User: How does a small protein grip an exposed strand, where backbone hydrogen-bonding groups lie beside positive charges and a hydrophobic patch? The target is 3-hydroxymyristoyl/3-hydroxydecanoyl-(acyl carrier protein) dehydratase from Oxalobacteraceae, and the design is an 84-residue minibinder.

Target: MNTLTLHIPPDHPSFAGHFPGMPITPGVVLLDLALHAIAAQLQLDLQHCQIRNLKFLNPVLPDTHLILHYEMNASGTVQFDIMDQQRVAATGVFHA

Starting binder: GKIKMTVYEDEDGVAIDLDIEPPELSPEGLLRALIEEVRRNPDDPELMARALAQYYRQFGAPALSEELQREAAELLERLRRRLQ

Predicted complex (target, then binder):
Amino acid sequence: MNTLTLHIPPDHPSFAGHFPGMPITPGVVLLDLALHAIAAQLQLDLQHCQIRNLKFLNPVLPDTHLILHYEMNASGTVQFDIMDQQRVAATGVFHA
Amino acid sequence: GKIKMTVYEDEDGVAIDLDIEPPELSPEGLLRALIEEVRRNPDDPELMARALAQYYRQFGAPALSEELQREAAELLERLRRRLQ
Repeated sequence: MNTLTLHIPPDHPSFAGHFPGMPITPGVVLLDLALHAIAAQLQLDLQHCQIRNLKFLNPVLPDTHLILHYEMNASGTVQFDIMDQQRVAATGVFHA
Repeated sequence: GKIKMTVYEDEDGVAIDLDIEPPELSPEGLLRALIEEVRRNPDDPELMARALAQYYRQFGAPALSEELQREAAELLERLRRRLQ
């Protein structure tokens, strides 16, 4: 099983202007961290990136520790799930 | 960079395809891509309204330019009228 830990520090610059009352972690931050973590692990180049079947299923609070599950298939695409405990925060398929 | 978005629905709800070149993900870039997808897909206003709602839930509105916020709000109001 391929897993990585993700953590977004609460002072991440992308949170400026995104915390009106009940802040959540922006989906763009989750996706950016997941893709870069997978690319670093698998030594992939992110110059041209395709994401398929991307879904944001559950919101994530700032300062949350997340588990990234991923699996590369024979065609070179990568299925990933970003987990907040037992909840799937986001899921998709990545091709670089 | 350029972002192209396609919005559709599967068994789990709203789903998105993204083509990114080079990958510079930003709330403004994603909203512009979503607005273009809404314009390309006039026959499913319910799905488009749900995609816009998901966008605001995931990315927040206040980080965007006033022009883009106004454009998105007008589009959402137009979609709501078509659902009545």

Reply: In the starting model, the binder's second strand pairs with the target backbone between C49 and L54. Binder aspartates meet target R52 and K55, while its helices rest near target G27 and V28. All structures and binding outcomes here are computational estimates, with no measurement behind them. Each variant is compared with the incumbent, the best design so far.

User: What does V14Q/Q58S do to the binder?

Reply: It scores far below the starting design. V14, on the second strand, only grazes target L54 and K55, while Q58, on the second helix, lies against target F56 and shares a backbone hydrogen bond with G27. The variant cannot be placed reliably. Serine may be too short to cover F56, but either edit could be responsible.

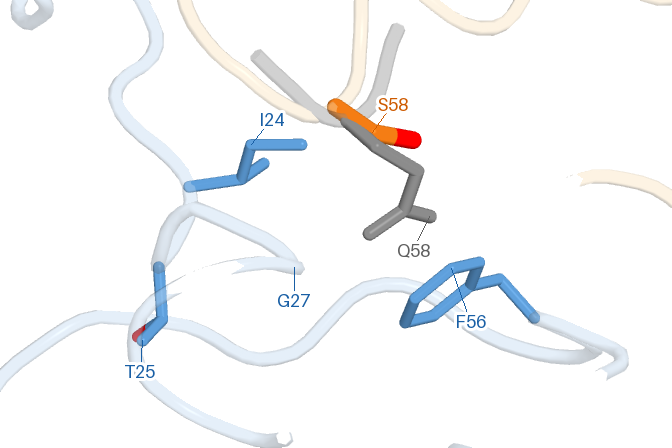
Q58S overlaid on the incumbent's pose near target G27 and F56, with the old side chain gray, the new one orange and target residues blue. The close-ups each come from a single predicted structure, whose polar contacts are dashed; some don't hold up in repeat predictions, and the text doesn't count them.

User: And P22A/I35K/R57E/Q58M?

Reply: The set is predicted to be neutral and is not kept. Loop residue A22 gains a backbone hydrogen bond to target Q47, and M58 still covers target F56 while adding a backbone bond to V28. Binder P27 and L30 lose their packing on target V28, perhaps offsetting those gains. Binder positions 35 and 57 make little or no contact either way.

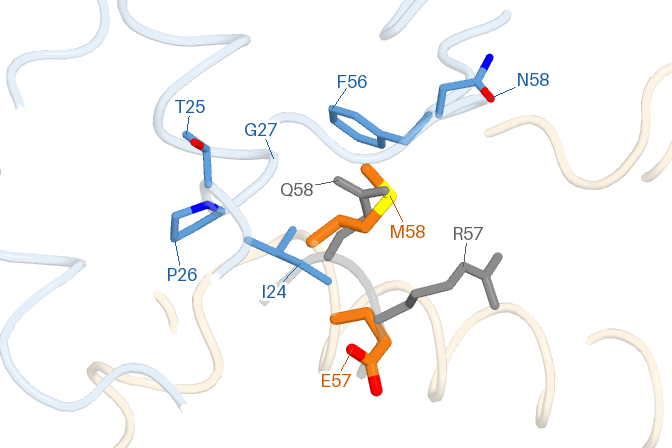
Q58M and R57E beside target I24, G27 and F56.

User: What about E21P?

Reply: That scores below the incumbent. E21 ends the second strand and rests on target H48, which proline only brushes. Binder P22 settles against target Q47, but binder P23 leaves target L46 and Q47. Three consecutive prolines may restrict how this turn fits.

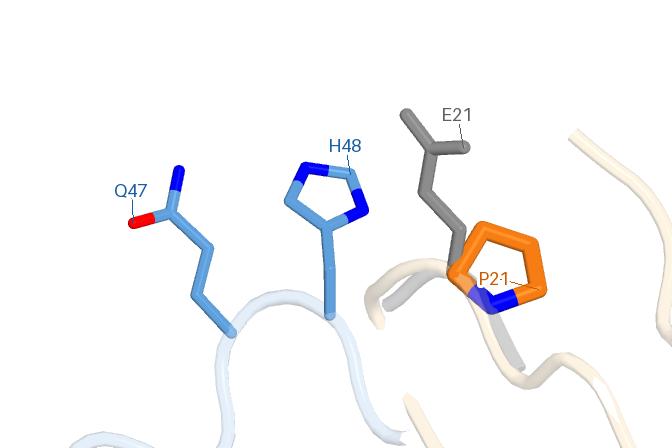
E21P next to target Q47 and H48.

User: How does I16H/D17W fare?

Reply: It is predicted to be strongly deleterious. In the incumbent, I16 pairs with the backbone of target N53 and L54, and D17 forms a salt bridge with target R52. No dependable pose emerges for the variant. A polar ring and a bulky, uncharged neighbor may together unsettle the middle of the paired strand.

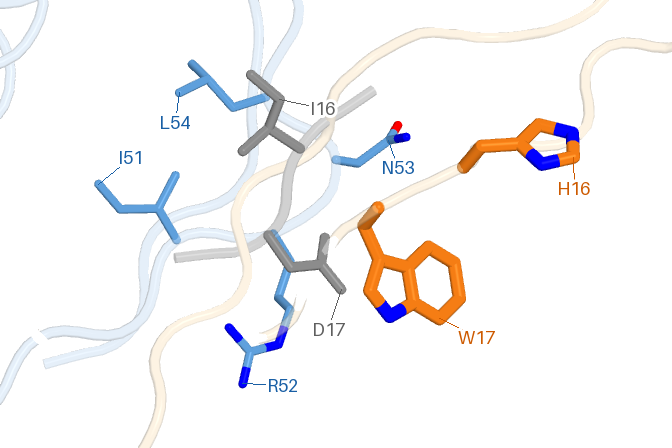
I16H and D17W superimposed on the incumbent's pose along target I51 to L54.

User: What happens with D10P/G60A?

Reply: This variant scores far below the incumbent. D10, in the loop between the strands, hydrogen-bonds to target N53 and pairs with the charge of K55; G60 has no lasting contact. The new arrangement is uncertain. Proline removes the carboxylate, and both edits limit loop flexibility, so either could matter.

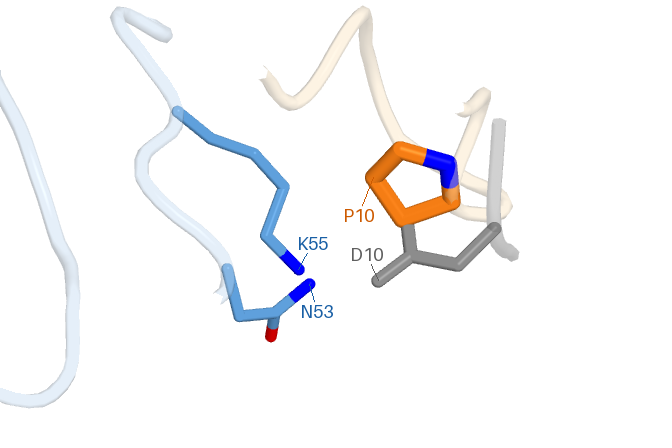
D10P laid onto the incumbent's pose beside target N53 and K55.

User: And P22A/A63F?

Reply: The pair scores above the starting design and becomes the incumbent. P22 hardly reaches target Q47, whereas A22 forms a backbone hydrogen bond with it; alanine has the backbone NH that proline lacks. In another loop, F63 reaches target S14 and P26, where A63 has no steady contact. Binder I20 also gains packing on target C49. Either edit could supply the gain.

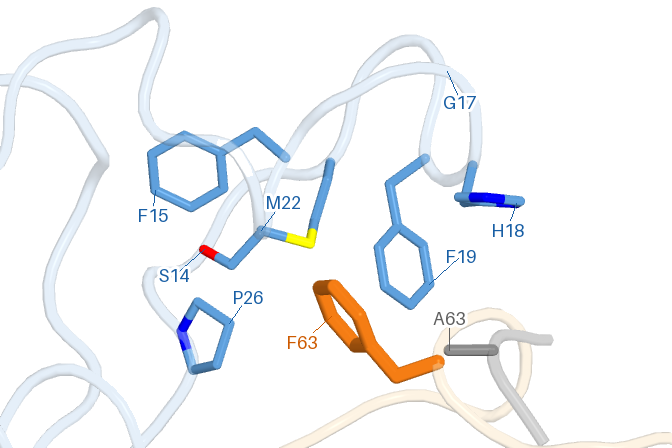
A63F among target S14, F19 and P26.

User: What does Y8N/L18Y do?

Reply: It is predicted to be highly deleterious. Y8, on the first strand, hydrogen-bonds to target N53, and L18 both pairs with and packs against target I51. With no trustworthy pose for the variant, the reasons are inferred: asparagine may fall short of N53, and tyrosine may crowd a spot that suits leucine.

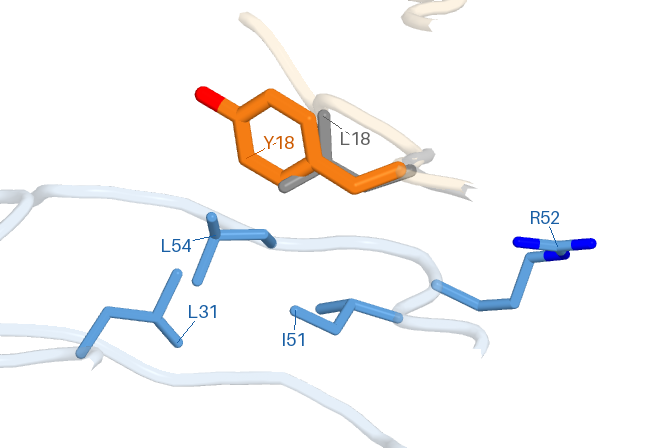
L18Y near target L31, I51 and L54.

User: How about D12S/I16T/D17L/I20M?

Reply: That scores far below the incumbent. The edits remove carboxylates facing target K55 and R52 and replace isoleucines in the paired strand, including I20 against target C49 and I51. Charge matching and strand packing may both suffer, but the modelled complex is too uncertain to show new contacts.

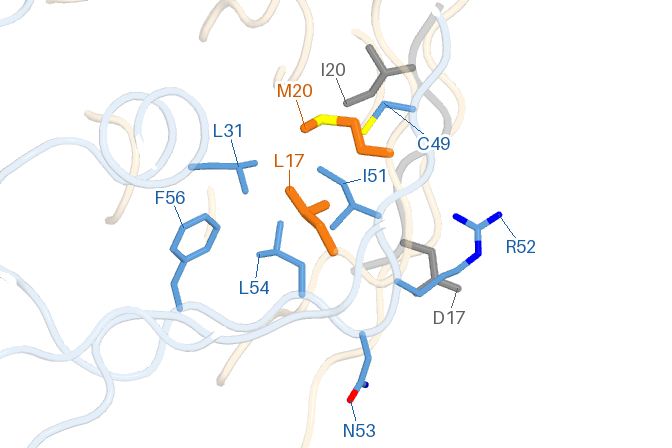
D17L and I20M overlaid on the incumbent's pose near target C49, I51 and R52.

User: And D10W/L18Q?

Reply: The prediction is strongly deleterious. Tryptophan cannot reproduce the salt bridge from D10 to target K55, and glutamine puts a polar amide where L18 meets hydrophobic target I51. No reliable pose results. Both positions appear sensitive, although neither is edited alone.

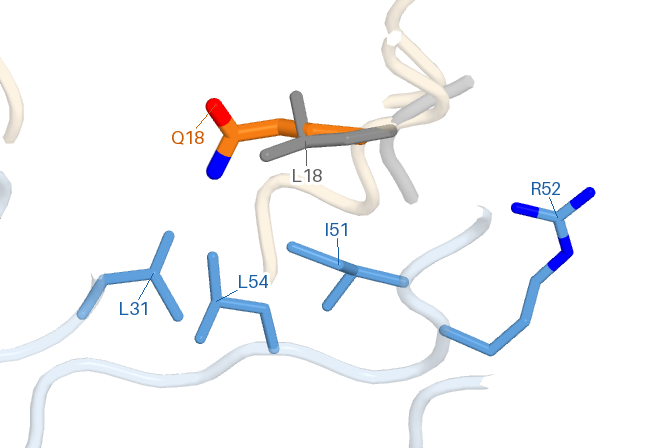
L18Q placed on the incumbent's pose by target L31, I51 and L54.

User: What comes of E21Q/L25H?

Reply: It scores below the incumbent. Q21 still rests on target H48, and loop residue H25 touches target L31 and D32 as leucine does. Elsewhere, binder D12 loses its salt bridge to target K55, and binder I20 its packing on target C49. Histidine may suit this partly hydrophobic surface less well, though the edited positions' contacts do not explain the drop.

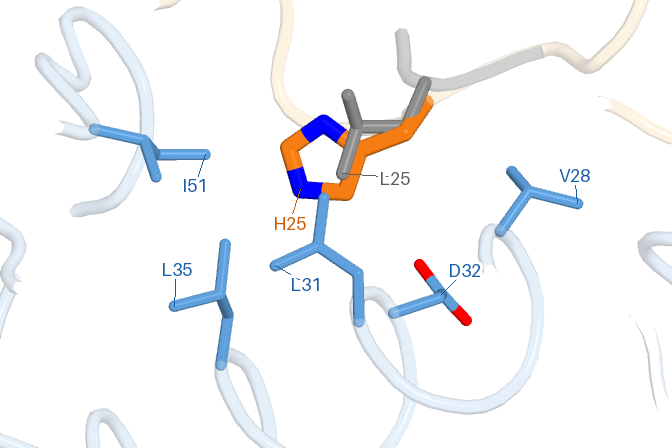
L25H beside target V28, L31 and D32.

User: What about E21L/P62V?

Reply: This pair is predicted to be deleterious. L21 only skims target H48, and V62 loosely borders the target loop where P62 packs against H18 and F19. Binder P23 and L25 also lose packing on target L46 and D32, respectively. A looser fit in both regions is a plausible cause.

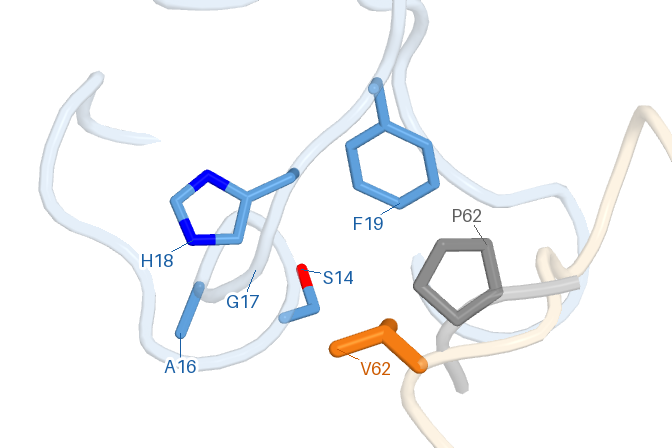
P62V facing target G17, H18 and F19.

User: How does D17W/Q54W do?

Reply: It scores below the incumbent. W17 spreads across target Q50 and R52, and W54, on the second helix, covers target F56, which glutamine scarcely reaches. However, binder D10 loses its hydrogen bond to target N53, and target R52 loses its hydrogen bond with binder L18 and its salt bridge with binder D19. The added aromatic packing apparently does not repay those polar losses.

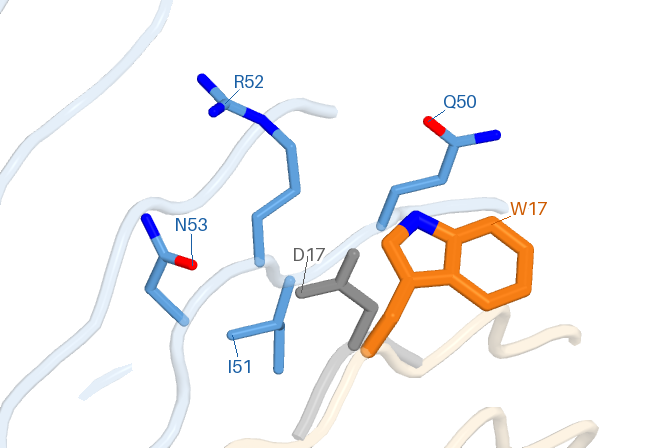
D17W alongside target Q50 and R52.

User: And F63P?

Reply: It is predicted to be neutral, so F63 stays. Proline gives up the packing on target S14 and P26, which therefore seems dispensable. That points toward P22A as the source of the earlier gain, though only tentatively, since P22A also appears in a neutral set.

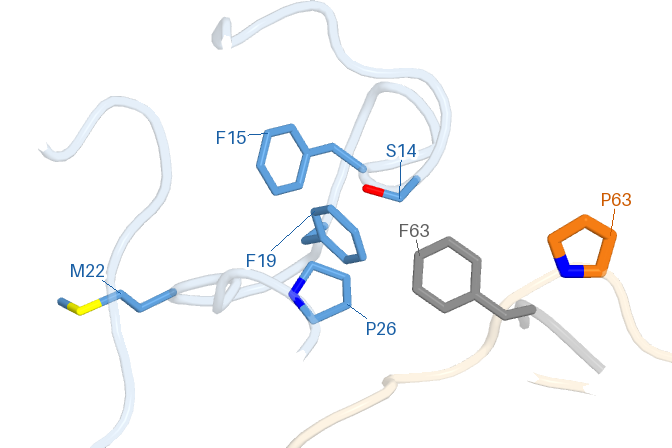
F63P near target S14 and P26.

User: What does I16V change?

Reply: It scores level with the incumbent, which keeps I16. Valine preserves the backbone pairing with target N53 and L54, and both it and binder L18 gain packing on L54. Like isoleucine, valine is beta-branched and favors strands, which may explain the tolerance.

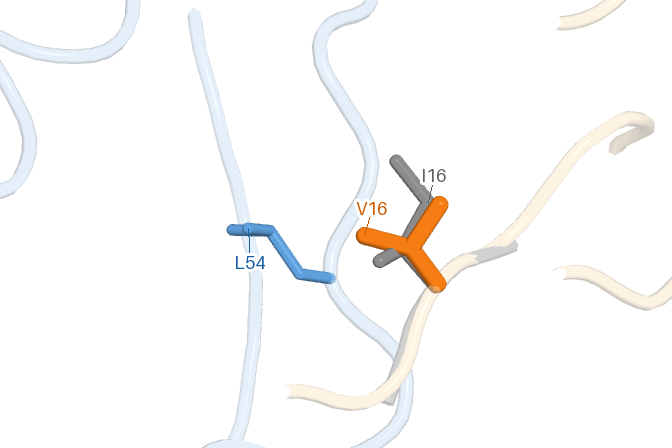
I16V beside target L54.

User: What about E21P on the present incumbent?

Reply: Here it is predicted to be beneficial, and it is carried forward. P21 again only brushes target H48, and A22 loses its backbone bond to target Q47, while binder L25 gains packing on target V28. These contacts do not readily explain the gain. The same edit scores below the starting design when followed by P22, so the neighboring alanine may give the turn room to accept proline.

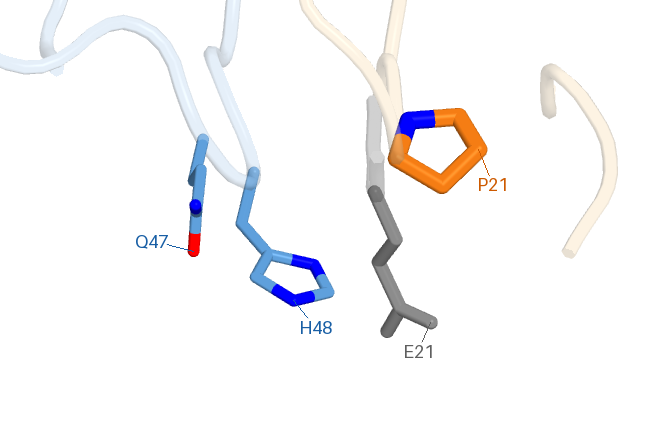
E21P with target Q47 and H48.

User: And V14I/P23S/G29S/L30V?

Reply: This set scores above the incumbent and replaces it. I14 grazes target L54 and K55 just as valine does, and V30, on the first helix, keeps the contact with target V28. Neither serine holds a steady contact. Binder A15, P21 and A22 gain packing on target N53, H48 and L46, respectively, while binder I20 loses it on target I51. The benefit may come from a small resettling of strand and turn, with no single edit identifiable as its source.

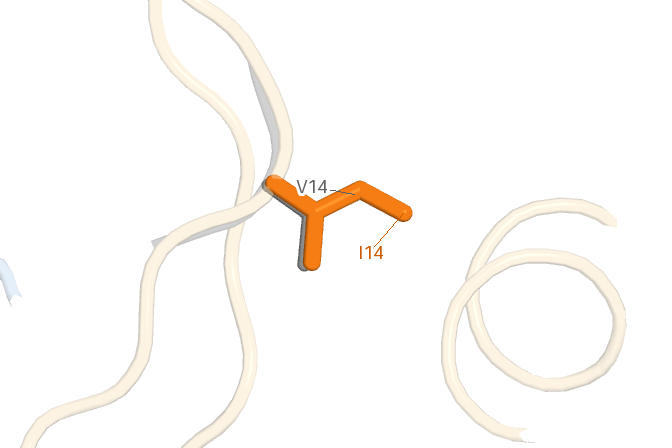
V14I, with no target residue close enough to be drawn.

User: How does I20V fare?

Reply: The edit is predicted to be neutral and is not kept. Both residues make the backbone hydrogen bond to target C49. I20 no longer packs on the target in this incumbent, so trimming it plausibly costs little.

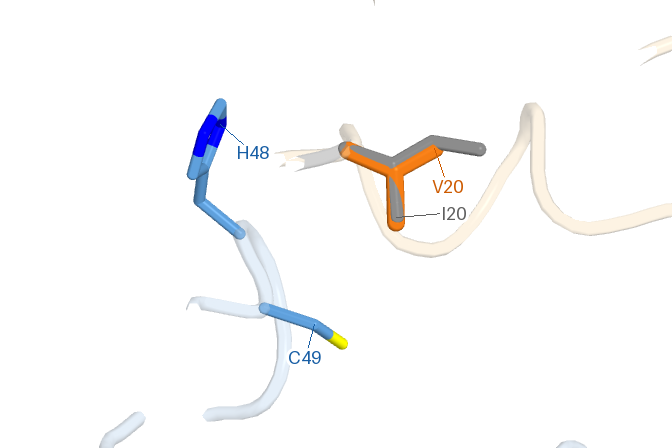
I20V next to target H48 and C49.

User: Which design is best overall, and what does this target want?

Reply: The best carries V14I/E21P/P22A/P23S/G29S/L30V/A63F. It scores far above the start and has a confidently predicted interface.

Its sequence: GKIKMTVYEDEDGIAIDLDIPASELSPESVLRALIEEVRRNPDDPELMARALAQYYRQFGAPFLSEELQREAAELLERLRRRLQ

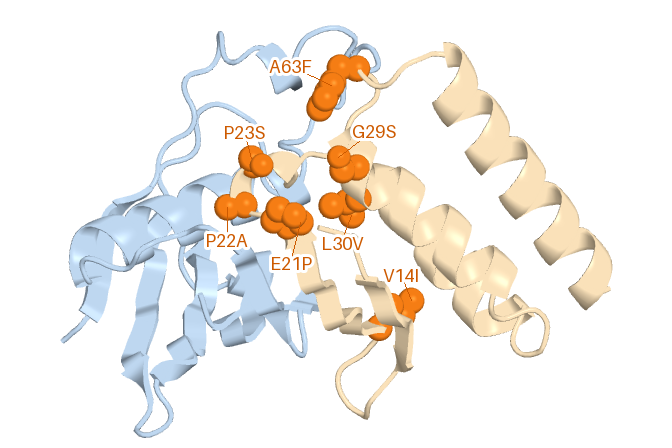
The whole final complex, with the target pale blue, the binder pale orange and side chains that differ from the start as orange spheres.

The predictions favor a binder strand whose positions 16, 18 and 20 pair with the target backbone from C49 to L54, with isoleucine or valine at 16 and 20 and leucine at 18 against target I51. Around it, they favor keeping polar partners: binder Y8 and D10 for target N53, binder D10 and D12 for target K55, and binder D17 beside target R52.

At the strand's end, the favored turn has proline at 21 followed by alanine at 22, meeting target L46 to H48. Nonpolar binder L25, P27 and V30 cover the patch around target V28. Binder Q58 lies on target F56, and binder P62 on target G17 and H18, while position 63 need not be aromatic.

The predictions disfavor three consecutive prolines in the turn, along with variants that remove the loop aspartates or put bulky rings or polar replacements into the middle of the strand. The latter warnings come from combined edits, so they apply more securely to the region than to any one residue.